# Reading the interface of a minibinder for a GIY-YIG protein

The starting design is a helical minibinder of 77 residues, modelled against a GIY-YIG domain-containing protein from Fibrobacter. All structures and binding changes described here are computational predictions rather than observations.

Target sequence: MNNNYYVYILTNKYKTVFYTGVTNDLYRRTLEHKMKVNDGFSEKYNADCLVYYELFFNITDAIKREERLKRWKRKWKMELIEKFNPQWKDLFEEIGDACSVAGMTV

Starting binder sequence: SRERRIRRMLRRLRRILRSMSPATAQMIATQIVLEELGGDQDLANSVATQFNAMILEAAGLAGALAAEEEEEEEEEQ

The two are predicted to dock like this:
Amino acid sequence: MNNNYYVYILTNKYKTVFYTGVTNDLYRRTLEHKMKVNDGFSEKYNADCLVYYELFFNITDAIKREERLKRWKRKWKMELIEKFNPQWKDLFEEIGDACSVAGMTV
Amino acid sequence: SRERRIRRMLRRLRRILRSMSPATAQMIATQIVLEELGGDQDLANSVATQFNAMILEAAGLAGALAAEEEEEEEEEQ
Repeated sequence: MNNNYYVYILTNKYKTVFYTGVTNDLYRRTLEHKMKVNDGFSEKYNADCLVYYELFFNITDAIKREERLKRWKRKWKMELIEKFNPQWKDLFEEIGDACSVAGMTV
Repeated sequence: SRERRIRRMLRRLRRILRSMSPATAQMIATQIVLEELGGDQDLANSVATQFNAMILEAAGLAGALAAEEEEEEEEEQ
């Protein structure tokens, strides 16, 4: 049983859409979002770049944080990401490389 | 003591946050907390949430954190 949780933010290439979520498997959840974008899904669901995440070990705290982050003004989300991840890198590659995603690149 | 151990861990994580990008620091901090504190859920959560607050403080978003706290209280009544 996993006792850790992540609150995360995804965005699209143009930084016009922000999606906030909570999960116990950040790699798998991000991959699911990416697969939906590859199906030509609408711009509303075109957010597949992982740009921010926070770790929790209490689901109630994680859910509360996710709800608050969803309500943040776009300006505040932009400021957070600019300071946290100034290059706006897709952090999925970092967690995927550490995770043996290499077996999937055969 | 337990509290001294918590303070030492947070001091360590703050040094990491100051020495590299916050995204890289978060990845490293996550590994450390999971490896060293993963068996104590309450302790691990206390450290993780305080580190999350350090990230917000470093980003200059302490005011957003305060507003977030006030809204949470209103919603809970």

The binder's helices 2 and 3 lie across a stretch of target strand running from Tyr53 to Phe56, and reach Phe57 in the loop just beyond. The start of helix 2 and the end of helix 3 meet the target's Phe84. A binder loop and helix 4 extend toward the target's Trp72 and Trp76.

Each candidate edits the binder and is compared with the current lead, the best design so far.

## Along helix 2

Q: What does Leu34Ile, late in helix 2, do to the starting design?

A: Predicted binding is stronger, and this candidate becomes the current lead. Leu34 rests against the target's Asn4 and Phe57. Ile34 keeps Phe57 but exchanges Asn4 for Leu55. Isoleucine branches closer to the backbone, which may direct its hydrocarbon toward a nonpolar partner and away from a polar one.

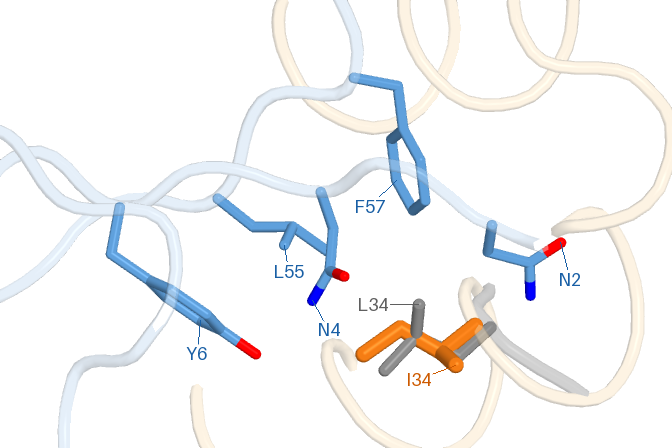
Leu34Ile near the target's Asn4, Leu55 and Phe57, with the old side chain in gray, the new one in orange and target residues in blue. Each close-up shows one of several predicted models, with close polar atoms joined by dashes; the text counts only contacts that most of the models share.

Q: How does Pro22Val, at the start of the same helix, fare?

A: Predicted binding is essentially unchanged, so Pro22 stays. Proline and valine both lie against the target's Phe84, and the binder's Ala59 picks up a contact with the target's Leu80. The two side chains are nonpolar and similar in size, so they probably offer the ring much the same surface.

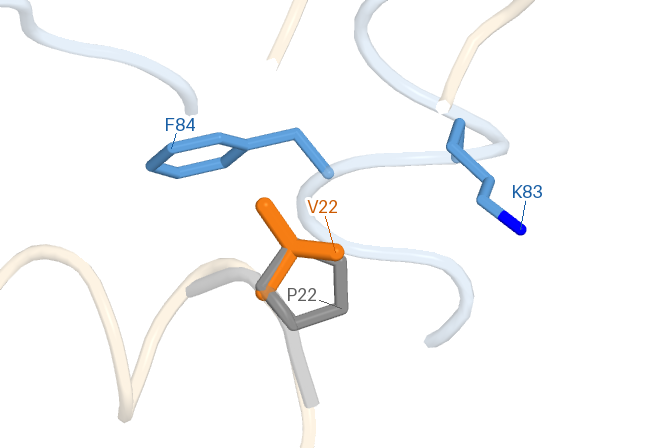
Pro22Val beside the target's Lys83 and Phe84.

## Around the target's strand and Phe57

Q: What follows when Gln41Tyr and Asn45Val are made together in helix 3?

A: Predicted binding is far weaker, and both edits are dropped. In the current lead, Gln41 hydrogen-bonds to the backbone of the target's Asn3 and lies against Phe57. The binder's Asn45 hydrogen-bonds to the target's Asp61 and to the backbone of Phe57 and Asn58. Valine's side chain cannot make such bonds, which is a plausible cause. However, the candidate has no reliable modelled placement, and the effects of the two edits cannot be separated.

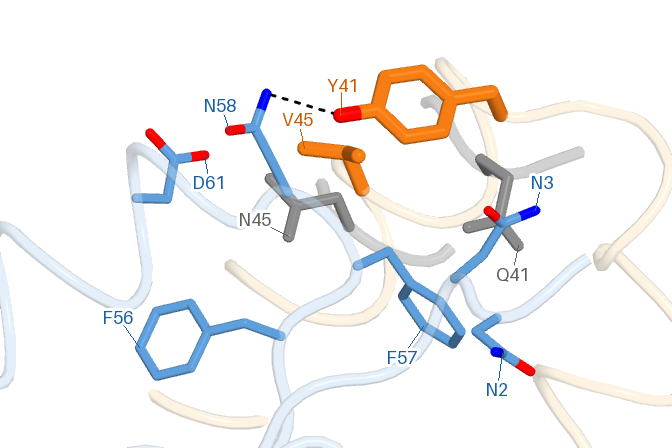
Gln41Tyr and Asn45Val with the target's Asn3, Phe57, Asn58 and Asp61.

Q: What is the effect of Asn52Asp, farther along helix 3?

A: It is computed to be strongly unfavorable and is not kept. Asn52 sits against the target's Glu54 and hydrogen-bonds to the backbone of Leu55. Aspartate has nearly the same shape, but it lacks the amide's hydrogen-bond donor and would bring a negative charge close to Glu54. Either could matter, although both explanations are inferences because the variant's binding position is uncertain.

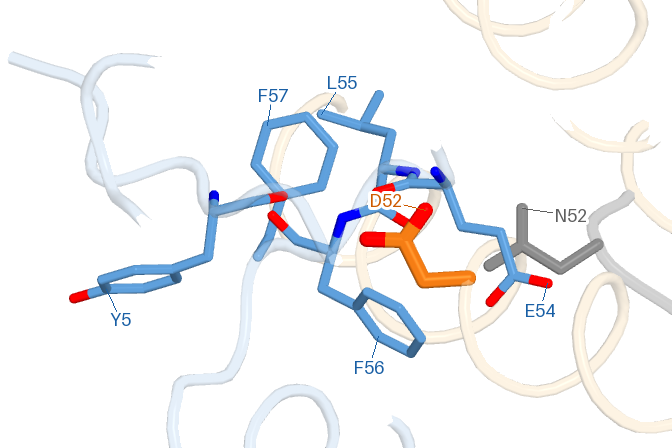
Asn52Asp, laid onto the earlier design's pose, near the target's Glu54 and Leu55.

Q: How does the design respond to Ala48Phe, in the middle of helix 3?

A: The edit is predicted to diminish binding sharply, so alanine remains. The methyl group of Ala48 nestles against the target's Leu55 and Phe57. With phenylalanine, the model finds no convincing arrangement of the complex. A ring may suit these neighbors chemically, but the helix probably lies too close to the target to make room for it.

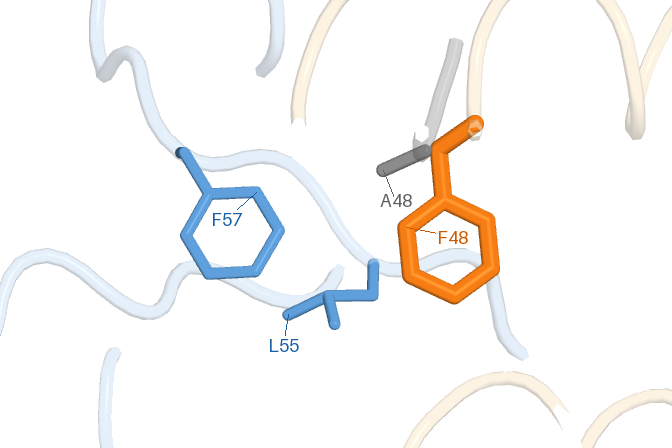
Ala48Phe facing the target's Leu55 and Phe57.

Q: What comes of pairing Ala44Val in helix 3 with Leu61Val in the following loop?

A: The pair is computed to be highly unfavorable and is discarded. The binder's Ala44 touches the target's Phe57, while its Leu61 lies against the target's Trp72 and Leu80. Valine adds bulk at the first site and shortens the reach at the second. Crowding, lost packing or both could be responsible, and there is no dependable pose to distinguish them.

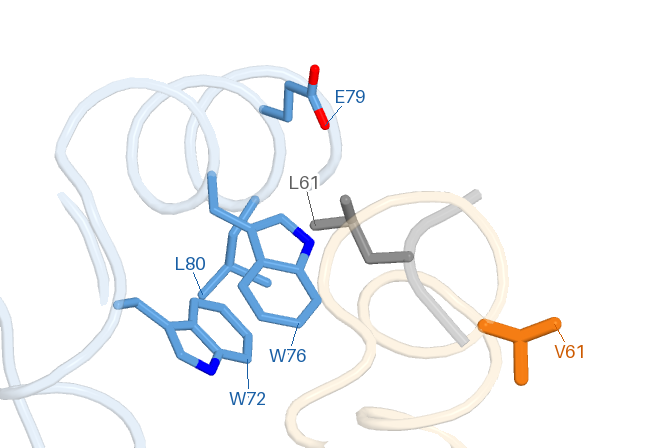
Leu61Val among the target's Trp72, Trp76, Glu79 and Leu80.

Q: What about Val33Ala in helix 2 together with Ala48Leu in helix 3?

A: Predicted binding is much weaker, and the current lead stands. Val33 and Ala48 both contact the target's Leu55 and Phe57, so the edits shift bulk from one helix to the other over the same patch. The resulting complex cannot be placed with confidence. Crowding at position 48 would agree with the Ala48Phe result, but trimming Val33 may also carry a cost.

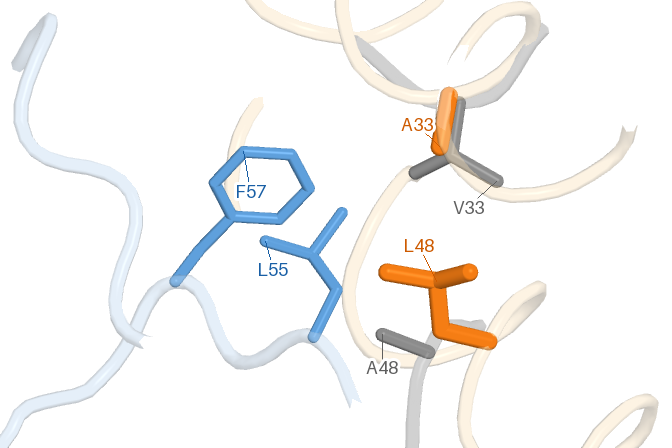
Val33Ala and Ala48Leu around the target's Leu55 and Phe57.

## Helix 2, from the target's Phe84 to Met104

Q: What happens with Pro22Leu at the start of helix 2?

A: The edit is predicted to boost binding and joins Ile34 in the current lead. Like proline, Leu22 leans on the target's Phe84, so no new partner accounts for the gain. Since valine makes no difference here, simply removing proline seems insufficient. Leucine's longer side chain may cover the aromatic ring more fully.

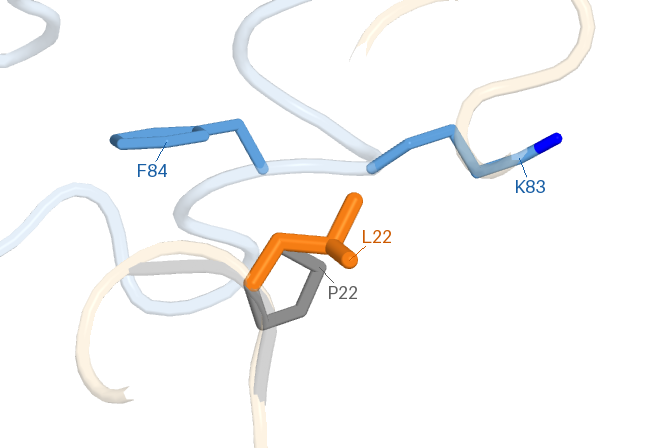
Pro22Leu next to the target's Lys83 and Phe84.

Q: How do Met27Leu and Gln31Met, a turn apart in helix 2, affect the design?

A: Together they are computed to be favorable, and both are carried forward. Leu27 retains methionine's contact with the target's Glu94, and its backbone now hydrogen-bonds to the target's Tyr53. Gln31 only grazes the target's Ala98, whereas Met31 settles against both Ala98 and Met104. The binder's Ile34 loses its contact with Leu55 of the target.

A flexible, nonpolar methionine plausibly suits the Ala98 and Met104 surface better than an amide does. Neither edit is tested alone, though, so the credit belongs to the pair.

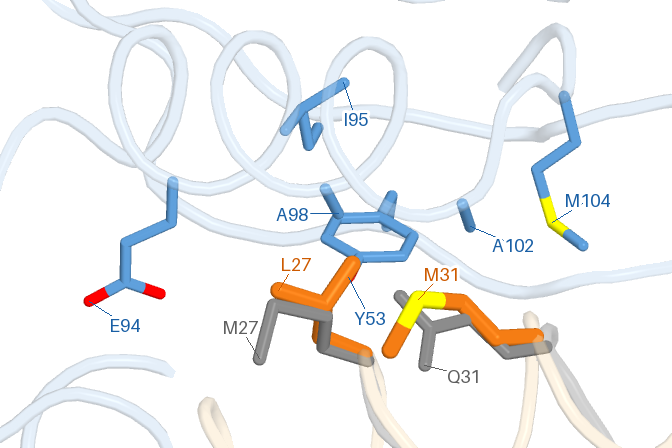
Met27Leu and Gln31Met with the target's Tyr53, Glu94, Ala98 and Met104.

Q: What is the result of Ala23Ser, early in helix 2?

A: Predicted binding holds about steady, and Ala23 is retained. Both residues touch the target's Phe84 and form a backbone-to-backbone hydrogen bond with it. That bond needs no particular side chain, and serine's hydroxyl finds no new partner, which may explain why the swap matters so little.

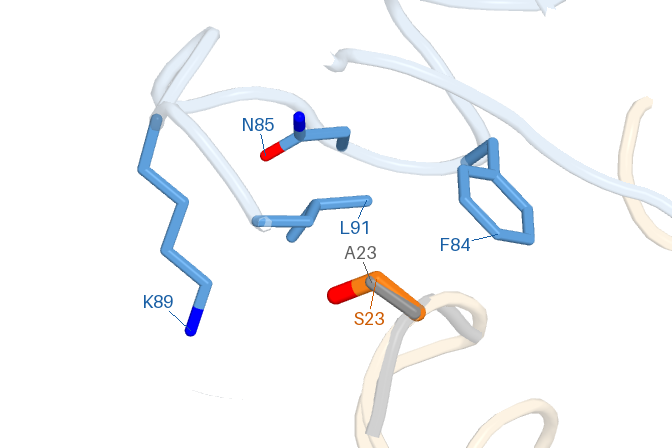
Ala23Ser near the target's Phe84, Asn85 and Leu91.

Q: How does the combination of Leu22Asp and Leu27Lys in helix 2 fare?

A: It is predicted to diminish binding greatly, so both leucines stay. Asp22 still meets the target's Phe84, now with a charged group. Lys27 keeps the contact with the target's Glu94 and forms a salt bridge with Asp97, but the backbone hydrogen bond to Tyr53 disappears. Elsewhere, the binder's Met31 loses the target's Met104, while its Ala23, Ile34 and Leu56 gain contacts with the target's Leu91, Asn4 and Trp72, respectively.

A carboxylate against a nonpolar ring is a likely liability, though either edit could drive the loss. New contacts, even a salt bridge, do not guarantee a better prediction.

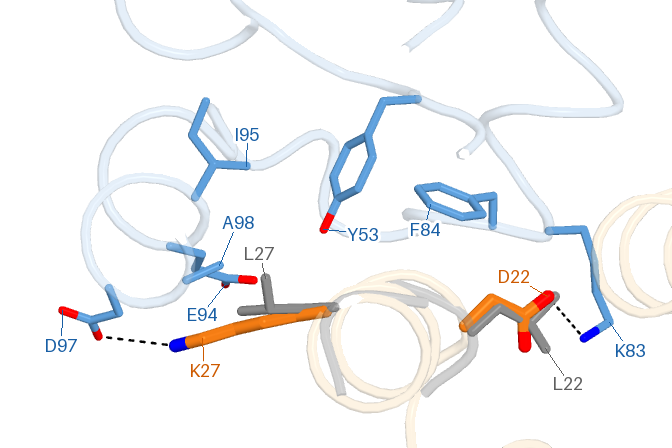
Leu22Asp and Leu27Lys with the target's Tyr53, Phe84, Glu94 and Asp97.

## Across helices 2, 3 and 4

Q: What do Val33Ile in helix 2 and Ala64Gln in helix 4 do together?

A: Their combined effect is computed to be roughly neutral, and neither is adopted. Ile33 contacts the target's Leu55 and Phe57 just as valine does, and Gln64 lies against the target's Trp76 just as alanine does. Both sites appear to have room for a somewhat larger side chain, although opposing effects could be cancelling.

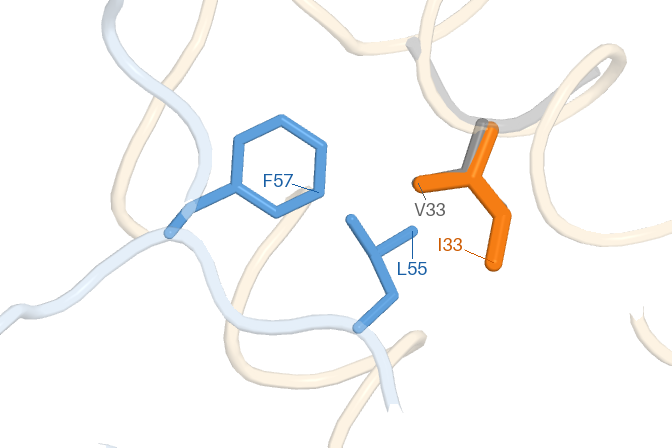
Val33Ile against the target's Leu55 and Phe57.

Q: What does Gln41Asp, near the start of helix 3, change?

A: Predicted binding stays about the same, and the current lead keeps glutamine. Gln41 touches the target's Asn3 and Phe57 and now hydrogen-bonds to the backbone of both. The shorter Asp41 touches and hydrogen-bonds to Asn3 alone, and the binder's Ile34 also loses Phe57. That these losses cost so little suggests that Gln41's bond to Phe57 is dispensable.

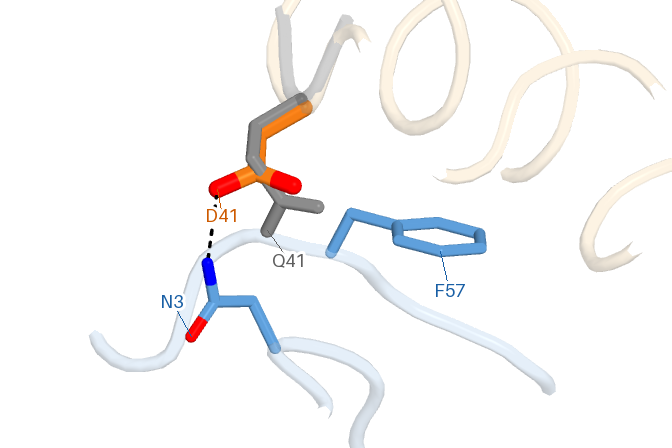
Gln41Asp beside the target's Asn3 and Phe57.

Q: One turn along helix 3, what follows from Ala44Tyr?

A: The edit is computed to be very unfavorable and is left behind. Ala44 sits directly against the target's Phe57, and the tyrosine variant yields no trustworthy pose. As at position 48, the likely difficulty is lack of space. Crowding here could also have contributed to the earlier result with Ala44Val and Leu61Val.

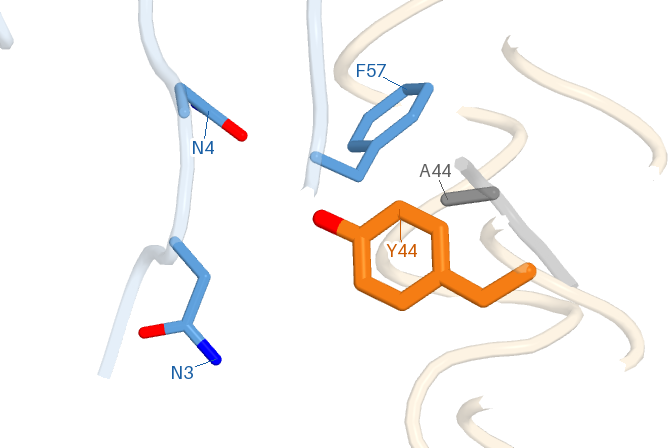
Ala44Tyr near the target's Asn3, Asn4 and Phe57.

Q: What is the outcome of Gln41Phe in helix 3 combined with Glu68Pro in helix 4?

A: There is little change in predicted binding, and the pair is not taken up. Phe41 touches the target's Asn3 but gives up glutamine's hydrogen bonds and its contact with Phe57, which the binder's Ile34 also loses. Glu68 forms a salt bridge with the target's Arg65, lies against Arg68 and Trp72, and hydrogen-bonds to Trp72. Pro68 has no lasting contact with the target, though the backbone of the binder's Leu65 gains a hydrogen bond to the target's Arg68.

Unless the edits offset each other, the polar contacts of Gln41 and Glu68 seem to contribute less than their appearance suggests.

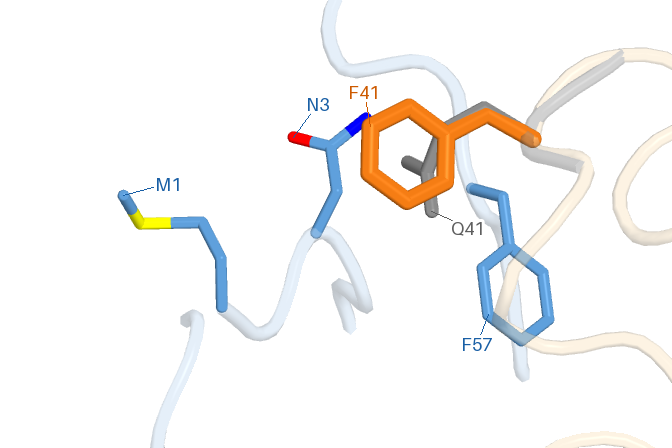
Gln41Phe with the target's Met1, Asn3 and Phe57.

## The target-facing side of helix 3

Q: How does Ile55Gln, late in helix 3, affect the design?

A: Predicted binding is weaker, so isoleucine stays. The binder's Ile55 presses against the target's Phe84, whereas glutamine only brushes it. The backbone hydrogen bond from the binder's Leu27 to the target's Tyr53 is lost too. A polar amide probably makes a poorer cover for the ring, and the looser fit may be felt in helix 2.

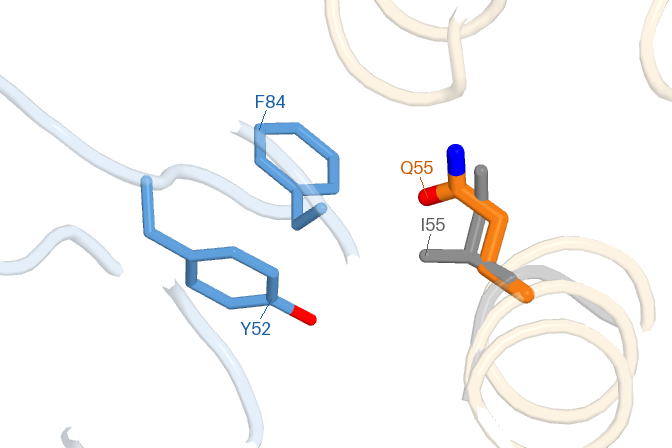
Ile55Gln near the target's Tyr52 and Phe84.

Q: What happens when Ala44Phe and Asn45Tyr are made side by side in helix 3?

A: The pair is predicted to diminish binding severely and is set aside. One ring replaces the small methyl group beside the target's Phe57. The other replaces the amide that hydrogen-bonds to the target's Phe57, Asn58 and Asp61. No credible binding position emerges. Bulk at position 44 might be enough, given Ala44Tyr, but this candidate cannot apportion the loss.

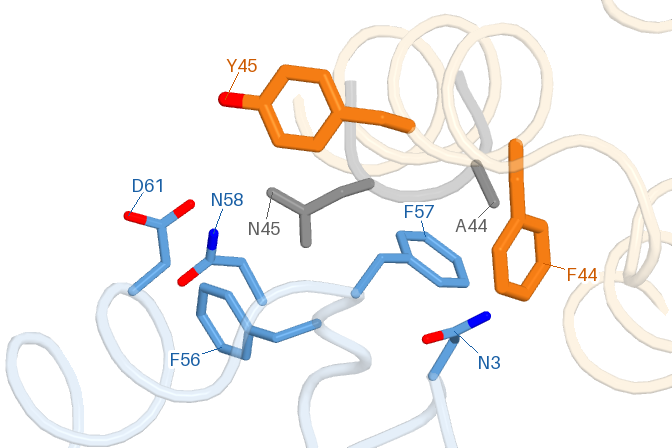
Ala44Phe and Asn45Tyr with the target's Phe57, Asn58 and Asp61.

Q: What does Asn45Leu do on its own?

A: Predicted binding is far weaker, and Asn45 remains. Leucine is close to asparagine in size, but its side chain cannot hydrogen-bond to the target's Asp61 or to the backbone of Phe57 and Asn58. The variant's placement is uncertain, so the loss of these bonds is an inferred cause. It does fit the valine and tyrosine candidates, which also remove this amide.

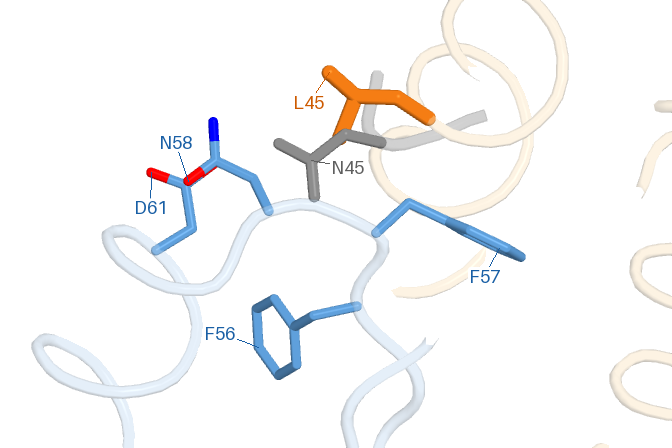
Asn45Leu facing the target's Phe57, Asn58 and Asp61.

## The whole interface

The best design overall carries Pro22Leu, Met27Leu, Gln31Met and Leu34Ile, all in helix 2. Its predicted binding is far stronger than that of the starting design, and its interface is modelled with confidence.

Final binder sequence: SRERRIRRMLRRLRRILRSMSLATAQLIATMIVIEELGGDQDLANSVATQFNAMILEAAGLAGALAAEEEEEEEEEQ

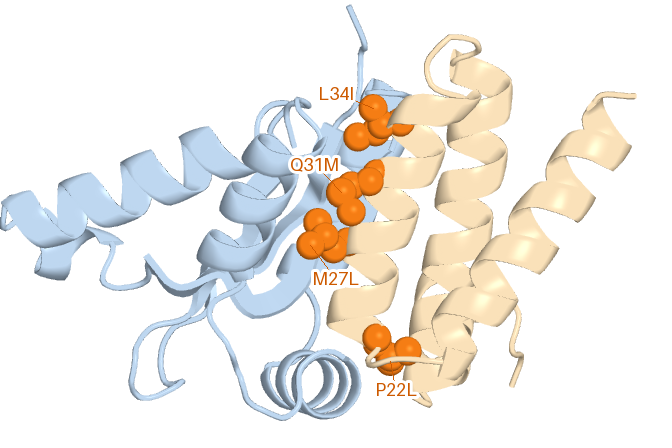
The final complex, with the target in pale blue, the binder in pale orange and the side chains that differ from the start as orange spheres.

## What this target wants from a binder

The predictions favor nonpolar side chains along helix 2: leucine at 22 against the target's Phe84, isoleucine at 34 beside Phe57, and the pairing of Leu27 with Met31, which reaches the target's Ala98 and Met104. The binder's Ile55 is also preferred over glutamine against Phe84.

In helix 3, they favor keeping small residues and amides. Alanine suits binder positions 44 and 48, close to the target's Phe57 and Leu55. Asparagine suits positions 45 and 52, where it hydrogen-bonds to the target's backbone. Positions 23 and 41 look more tolerant, as do 33, 64 and 68 on the limited evidence of paired edits.

The predictions argue against bulky side chains at 44 or 48, replacing the amide at 45, placing a negative charge at 52, and introducing Asp22 and Lys27 together.